Antibody Fv design against UPF0235 protein LFW1441_00406

The target is the archaeal UPF0235 protein LFW1441_00406.

Target sequence: MRFVVRVTPNAKETAFFMRDGVFCCRLKAKPLEGKANRELEETLSEALGKKVKIVRGAKSREKTCETDANEDDLKKIFDAGVAEPGQKGQ

Starting Fv, numbered sequentially along each chain: VH: QVQLVQSGAEVKKPGSSVKVSCKASGGTSGISRFSWVRQAPGQGLEWMGGININEDTTNYAQKFQGRVTITADESSAYMELSSLRSEDTAVYYCATDTPYIVSRFFAYWGQGTLVTVSS VL: DIQMTQSPSTLSASVGDRVTITCRASQNIGDDLAWYQQKPGKAPNLLIYKASYLETGVPSRFSGSGSGTEFTLTISSLQPDDLATYYCQQYRLPITFGQGTKVEVK

In silico complex, binder last:
């Protein structure tokens, strides 16, 4: 299936989360082209256990990805956590 | 898979301190949070506190504030409990969330460390 | 602090029975809730997170439901391997657990 991810590069940690119904991620990679895209594909593929590729928006903060994972698999990763931002501690 | 291995059992006298270590190995690159949970004999689970190693922040349960210190490096966490009493006799677990997920549920647990406090 | 209250404290059921364990929060926690299984002498094992998402490798006879203040863990057909104590956990700060439900198989 195809899905959109909003990306924030140059973060302190790599993390996947949901904000206002949108799949979001923070990536450690600097805002250098290519590095953030590789990190997204590698880390999200690892988290899902299925290959993830960027198919549109390689230069955009909003990237279209493709995977063999289903929507429930995506929700198990993106919707698992606590709300962002404003949470203190852990 | 992430594995958490804790330091060995300890026997302590009242009034002393204990420091328990927890080392993470296997797919650890996405780990950013460690928590400590204890369980007294025959009792339930009790969260003591946790650390986010990327944000350099700690949170402690009010019951342990002032007696517990949680520290970490990239792959290990440490919990020190001071002014030990007999009611601190428990199994102490370290735990982490799922890598790459900002959460506070615990996907991975250490094997537990028995700390016995007796005179 | 958010108090979590489980019921029952102890439950005895036959193999094949449908088992339901309830967890109530003292205030609204949305779906920020996890369930754990703990067998004697072992660390807890994650079953369910976000109230209803089944952790990888957990048998499909386990399910979770609820939101807000009332949550349930259901075992659709109790098996002998399900002998354990079950804990709910809310994951806002500070983290708190329910007191546990011991499940015994007749």
């Amino acid at each position: 299936m195809r899905f959109v991810v909003r990306v924030t590069p140059n973060a302190k940690e790599t993390a996947f989360f949901m904000r206002d119904g949108v799949f979001c991620c923070r990536l450690k990679a600097k805002p250098l082209e290519g590095k953030a895209n590789r990190e997204l594909e590698e880390t999200l593929s690892e988290a899902l256990g299925k290959k993830v590729k960027i198919v549109r928006g390689a230069k955009s903060r909003e990237k279209t990805c493709e995977t063999d994972a289903n929507e429930d698999d995506l929700k198990k990763i993106f919707d698992a956590g606590v709300a962002e931002p404003g949470q203190k501690g852990q | 898979q992430v594995q958490l291995v804790q330091s060995g059992a300890e026997v302590k006298k009242p009034g002393s301190s204990v420091k328990v270590s927890c080392k993470a190995s296997g797919g650890t690159s996405g780990i950013s949070r460690f928590s400590w949970v204890r369980q007294a004999p025959g009792q339930g689970l009790e969260w003591m506190g946790g650390i986010n190693i990327n944000e350099d922040t700690t949170n402690y349960a009010q019951k342990f504030q002032g007696r517990v210190t949680i520290t970490a490096d990239e792959s290990s966490a440490y919990m020190e409990l001071s002014s030990l009493r007999s009611e601190d006799t428990a199994v102490y677990y370290c735990a982490t969330d799922t890598p790459y997920i900002v959460s506070r549920f615990f996907a991975y647990w250490g094997q537990g460390t028995l700390v016995t406090v007796s005179s | 602090d958010i108090q979590m209250t489980q019921s029952p404290s102890t439950l005895s059921a036959s193999v094949g029975d449908r088992v339901t364990i309830t967890c109530r929060a003292s205030q609204n926690i949305g779906d920020d809730l996890a369930w754990y299984q703990q067998k004697p002498g072992k660390a807890p094992n994650l079953l369910i997170y976000k109230a209803s998402y089944l952790e990888t490798g957990v048998p499909s006879r386990f399910s979770g439901s609820g939101s807000g203040t009332e949550f349930t863990l259901t075992i659709s057909s109790l098996q002998p391997d399900d002998l354990a104590t079950y804990y709910c956990q809310q994951y806002r700060l500070p983290i708190t657990f329910g007191q546990g439900t011991k499940v015994e198989v007749k």

Every structure and outcome described here comes from computation rather than experiment.

The first candidate changes heavy-chain Asn59 to Tyr and Tyr100 to His, and it scores far below the starting design. Tyr100, in CDR-H3, lies against target Thr14, Phe16, Thr43 and Glu46, hydrogen-bonds to Glu46 and pairs its backbone with that of Phe16. Asn59 only grazes the target's tail. The variant cannot be placed reliably, plausibly because the smaller, more polar histidine covers this patch poorly. The starting Fv remains the working design.

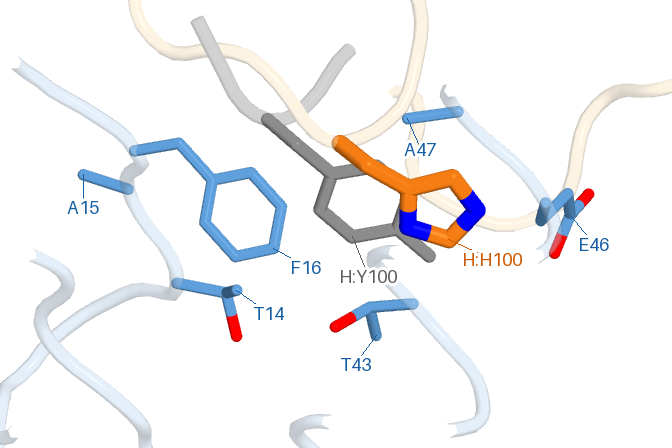
Heavy-chain Tyr100 to His near target Thr14, Phe16, Thr43 and Glu46, with the old side chain gray, the new one orange and target residues blue. Only one of the repeated predictions is pictured each time, with dashes for its possible hydrogen bonds; the text goes by what most predictions agree on, which may be fewer bonds.

Changing heavy-chain Ser35 to Gly and Phe105 to Leu is predicted to be harmful. Phe105, in CDR-H3, rests on target Ala80, which leucine hardly reaches. Position 35 makes no lasting contact either way, though glycine could loosen CDR-H1, so either substitution may contribute.

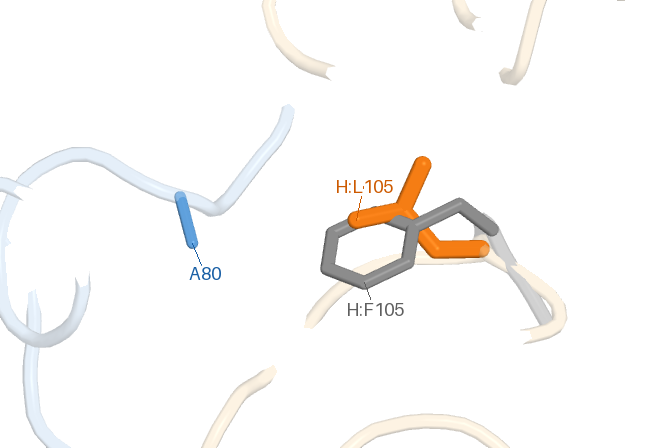
Heavy-chain Phe105 to Leu beside target Ala80.

With heavy-chain Asn54 to Glu and light-chain Tyr49 to Asp, the candidate scores far below the working design. Asn54, in CDR-H2, sits against target Glu13, while the framework Tyr49 covers target Ala80 and hydrogen-bonds to the Lys76 backbone. No dependable complex emerges for the variant. Repulsion between glutamates and the loss of an aromatic surface are both reasonable explanations.

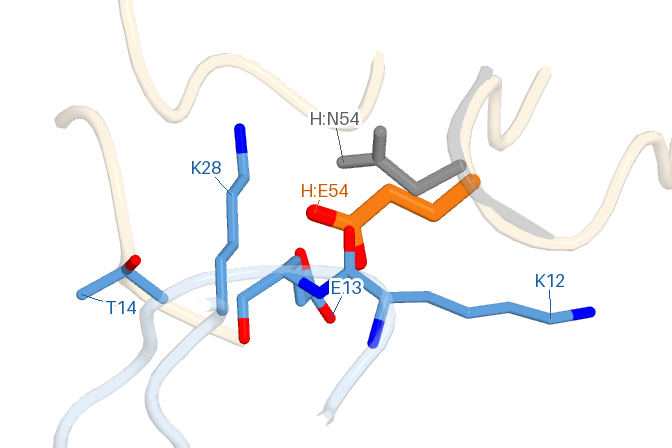
Heavy-chain Asn54 to Glu, overlaid on the earlier pose near target Lys12, Glu13, Thr14 and Lys28.

Light-chain Leu54 to Gln with Tyr91 to Met scores below the working design. Tyr91, in CDR-L3, hydrogen-bonds to the backbone of target Ala80 and leans on Val82. Methionine has no hydroxyl and only brushes Val82. Nearby, heavy-chain Phe105 loses its packing on Ala80, and light-chain Lys50 its bond to the target Gly81 backbone. Position 54 stays marginal, making the tyrosine the likelier cause.

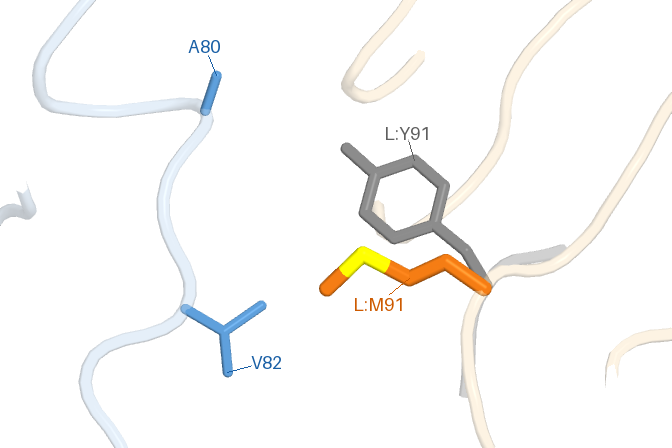
Light-chain Tyr91 to Met beside target Ala80 and Val82.

The pairing of light-chain Lys50 to Tyr and Leu93 to Asn is predicted to be very harmful. Lys50, in CDR-L2, runs along target Asp79 and Ala80 and bonds to the Gly81 backbone, whereas Leu93 scarcely meets the target. The variant's placement is uncertain, but a flexible, positive side chain may suit this acidic helix end better than a bulky ring.

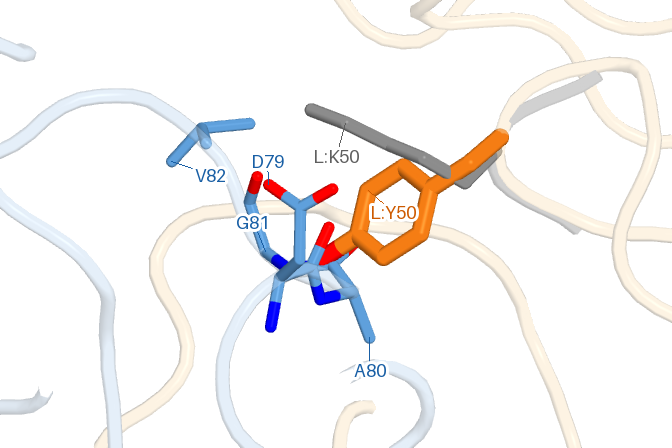
Light-chain Lys50 to Tyr, overlaid on the earlier pose near target Asp79, Ala80 and Gly81.

Next come heavy-chain Gly50 to Ala and light-chain Tyr53 to Ile, which together score below the working design. Tyr53, in CDR-L2, spans target Lys76 and Asp79 and hydrogen-bonds to Asp79. Isoleucine cannot make that bond and merely skims Asp79. Light-chain Lys50 also loses its bond to target Gly81, and Tyr91 its packing on target Val82. Heavy-chain position 50 has no stable contact, so suspicion falls on the lost tyrosine.

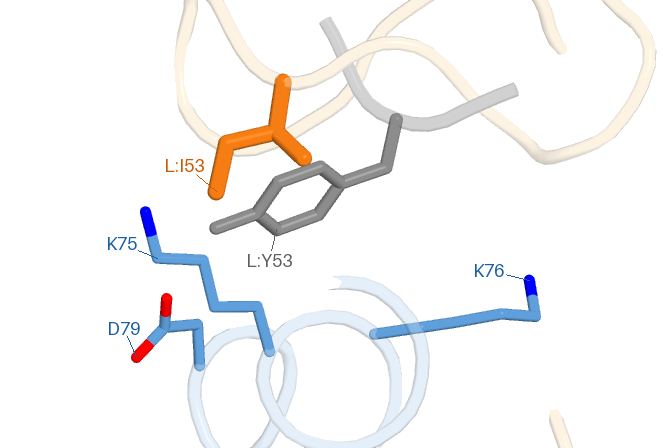
Light-chain Tyr53 to Ile near target Lys75, Lys76 and Asp79.

Heavy-chain Tyr100 to Phe, combined with Arg104 to Thr, is predicted to be harmful. Phenylalanine preserves the ring packing and backbone pairing but cannot hydrogen-bond to target Glu46. Threonine gives up arginine's bond to the target Gln90 backbone, and the same light-chain Lys50 and Tyr91 contacts lapse again. The ring seems sufficient to hold the pose, but the cost of the hydroxyl cannot be separated from that of the arginine.

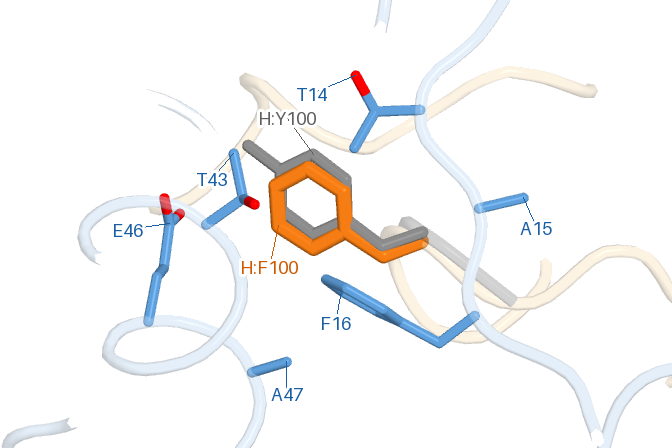
Heavy-chain Tyr100 to Phe among target Thr14, Phe16, Thr43 and Glu46.

A candidate carrying heavy-chain Arg33 to Ser and Tyr100 to Leu scores far below the working design. It removes both the CDR-H1 salt bridge to target Glu13 and the ring against target Phe16, and it has no trustworthy modelled pose. Leucine is probably a poor substitute for a broad, flat ring, although the lost charge may matter too.

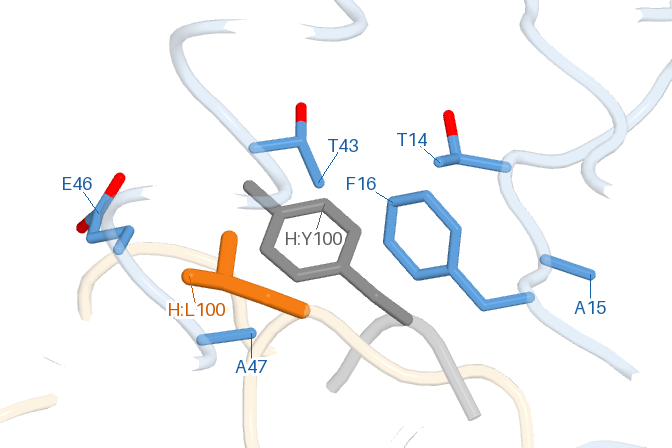
Heavy-chain Tyr100 to Leu among target Thr14, Phe16, Thr43 and Glu46.

Changing heavy-chain Thr98 to Lys and light-chain Asp31 to Thr is predicted to be helpful. Neither position, in CDR-H3 and CDR-L1 respectively, touches the target consistently before or after, so contacts do not explain the gain. A shift in loop shape or a more positive net charge might. Both substitutions enter the working design.

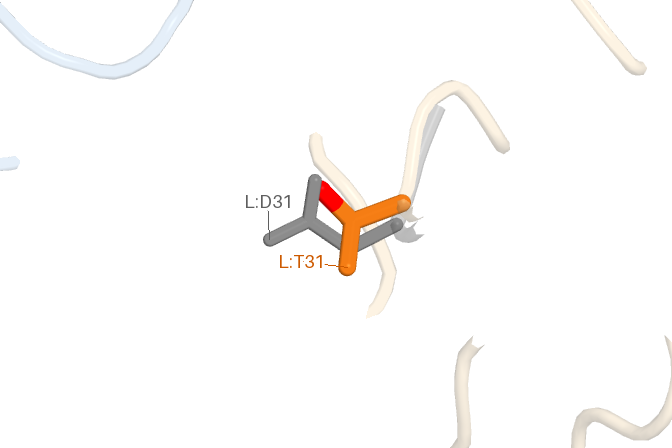
Light-chain Asp31 to Thr, with no target residue near enough to be drawn.

Light-chain Gly30 to Asn with Asp32 to Ala is predicted to be harmless, scoring about level with the working design. In CDR-L1, position 30 stays clear of the target and position 32 remains at its fringe. Light-chain Lys50 gains a salt bridge to target Asp79 and a bond to its backbone, while heavy-chain Arg104 loses the packing it now has on target Val82. These shifts may cancel, and the pair is not carried forward.

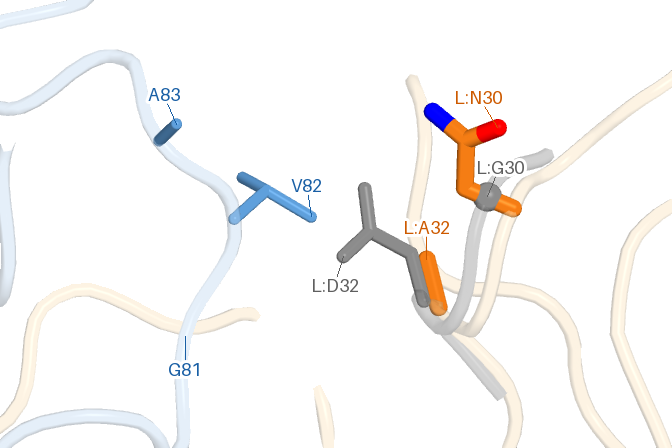
Light-chain Gly30 to Asn and Asp32 to Ala, with target Gly81, Val82 and Ala83.

Within CDR-H3, heavy-chain Arg104 to Glu and Phe105 to Tyr score far below the working design. Glutamate leaves target Val82, while the tyrosine trades packing on target Ala80 for a bond to its backbone. Some packing appears elsewhere, but light-chain Tyr49 loses its hold on target Lys76 and Lys50 its bond to target Gly81. Reversing a charge near target Glu84 may be unfavorable, as may disturbing the light chain's seat on the helix.

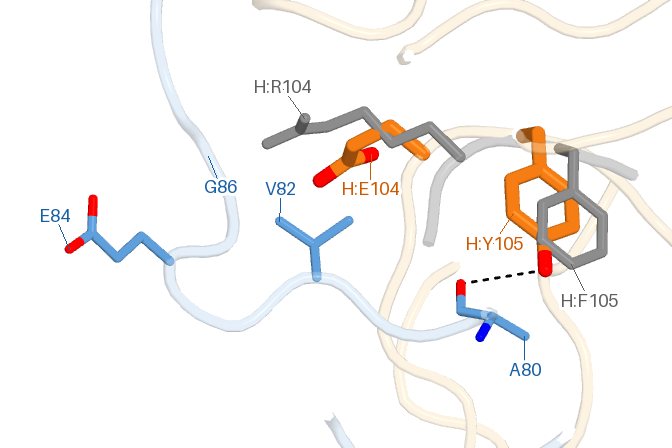
Heavy-chain Arg104 to Glu and Phe105 to Tyr near target Ala80, Val82, Glu84 and Gly86.

With heavy-chain Asp97 to Asn and Val102 to Ser, the candidate scores above the working design. Val102 pairs its backbone with target Val82, whereas serine hydrogen-bonds to target Glu13. Light-chain Lys50 exchanges its bond to target Gly81 for packing on Asp79, and heavy-chain Arg104 and light-chain Tyr91 lose their packing on Val82. A small hydroxyl plausibly suits this polar spot, though Asn97, without a steady contact, could help by removing a negative charge. Both substitutions are kept.

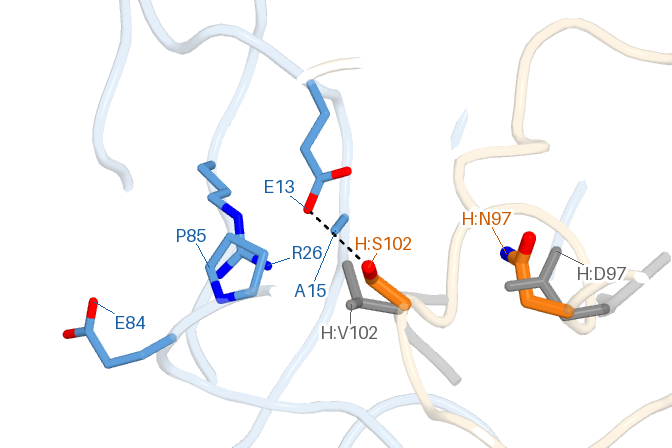
Heavy-chain Asp97 to Asn and Val102 to Ser, with target Glu13, Ala15 and Arg26.

The pairing of heavy-chain Asn52 to His and Ile101 to Val is predicted to be helpful. Asn52, in CDR-H2, only brushes target Glu13, while histidine lies against it and forms a hydrogen bond. Heavy-chain Ser32 also gains a bond to Glu13, and Asn54 moves over to target Lys12, bonding to its backbone. Valine retains isoleucine's packing on target Ile77 and Ala80. The richer polar network is the likelier source of the gain, and both substitutions join the working design.

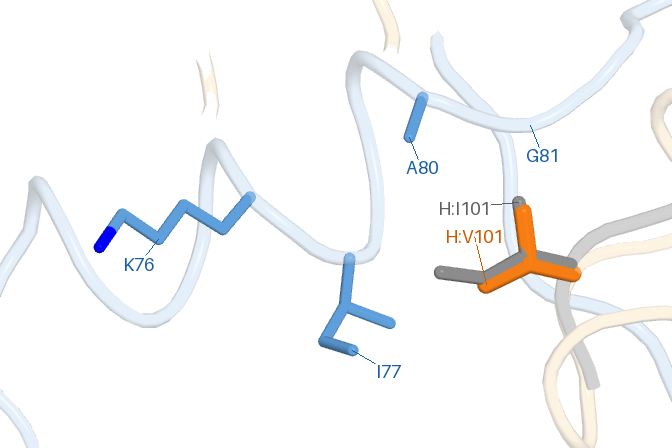
Heavy-chain Ile101 to Val near target Lys76, Ile77 and Ala80.

Heavy-chain Thr57 to Glu with Ser102 to Pro scores below the working design. Ser102 now hydrogen-bonds to target Glu13 and Arg26, and proline replaces those bonds with simple packing on Glu13 and Ala15. Glu57 just reaches the target's tail, where threonine has no regular contact. The lost hydroxyl is the probable cost, perhaps compounded by a stiffer CDR-H3.

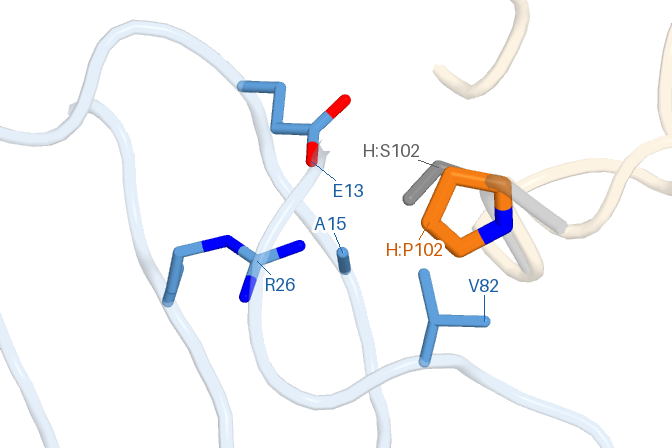
Heavy-chain Ser102 to Pro near target Glu13, Ala15 and Arg26.

Changing heavy-chain Thr57 to Asn and light-chain Tyr53 to Ile is predicted to be harmful. Position 57 stays off the interface. Isoleucine keeps target Lys76 but loses the packing and hydrogen bond at Asp79, and light-chain Lys50 slips off Asp79 too. Added contacts from heavy-chain Phe105 to target Ala80 and from the light-chain Leu54 backbone to Lys76 do not compensate. Ile53 has now fared poorly with different partners, which suggests that the tyrosine matters.

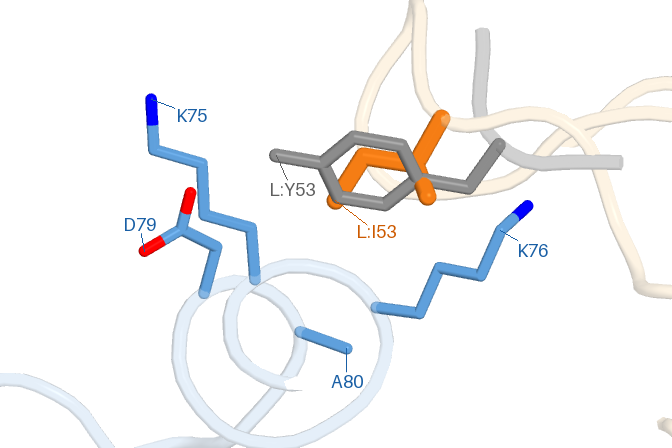
Light-chain Tyr53 to Ile near target Lys76, Asp79 and Ala80.

A candidate with heavy-chain Tyr100 to Lys and light-chain Lys50 to Asn scores far below the working design. Tyr100 by now covers target Ala47 as well as its original patch, and Lys50 lies along target Asp79 and Ala80. The variant yields no reliable pose. Lysine could in principle pair with target Glu46 but presumably cannot replace the ring, and asparagine lacks the reach and charge of Lys50.

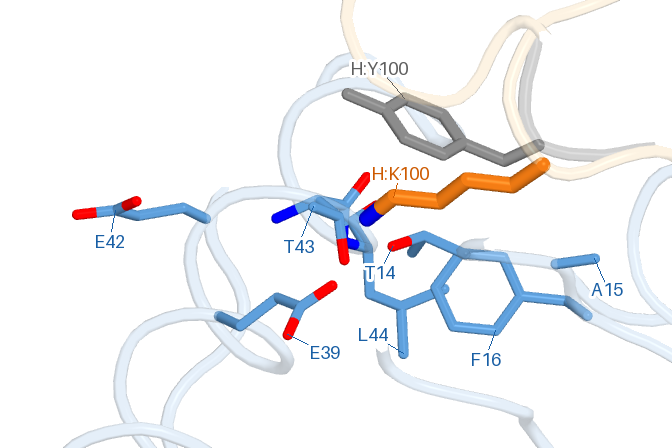
Heavy-chain Tyr100 to Lys, overlaid on the earlier pose near target Thr14, Phe16, Glu42 and Thr43.

The best design overall carries heavy-chain Asn52 to His, Asp97 to Asn, Thr98 to Lys, Ile101 to Val and Val102 to Ser, plus light-chain Asp31 to Thr. It scores far above the start, and its interface is predicted with confidence.

Final sequence: VH: QVQLVQSGAEVKKPGSSVKVSCKASGGTSGISRFSWVRQAPGQGLEWMGGIHINEDTTNYAQKFQGRVTITADESSAYMELSSLRSEDTAVYYCATNKPYVSSRFFAYWGQGTLVTVSS VL: DIQMTQSPSTLSASVGDRVTITCRASQNIGTDLAWYQQKPGKAPNLLIYKASYLETGVPSRFSGSGSGTEFTLTISSLQPDDLATYYCQQYRLPITFGQGTKVEVK

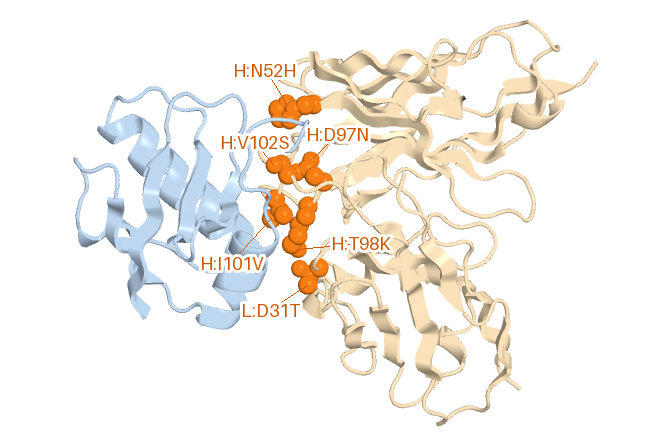
The whole final complex, with the target pale blue, the binder pale orange and side chains that differ from the start as orange spheres.

Because substitutions come in pairs, the preferences of single positions are inferences. The predictions favor tyrosine at heavy-chain position 100, with its ring against target Thr14, Phe16 and Thr43 and its hydroxyl on Glu46. Beside it, a branched hydrophobic residue at 101 fits target Ile77 and Ala80. Around target Glu13 they favor hydrogen-bond donors, namely heavy-chain Ser32, His52 and Ser102, with Asn54 holding the neighboring target Lys12. Along the target helix from Lys76 to Ala80, they favor light-chain tyrosines at 49 and 53 and lysine at 50.

The predictions disfavor candidates that replace those tyrosines or that lysine, put an acid at heavy-chain 54 or 104, or put proline at heavy-chain 102. Heavy-chain Arg104, which reaches the target's tail, looks worth keeping, as do heavy-chain Phe105 and light-chain Tyr91, although these rings are less prominent in the final interface. Overall, the favored binder keeps its aromatic anchors, surrounds Glu13 with polar partners and avoids added negative charge.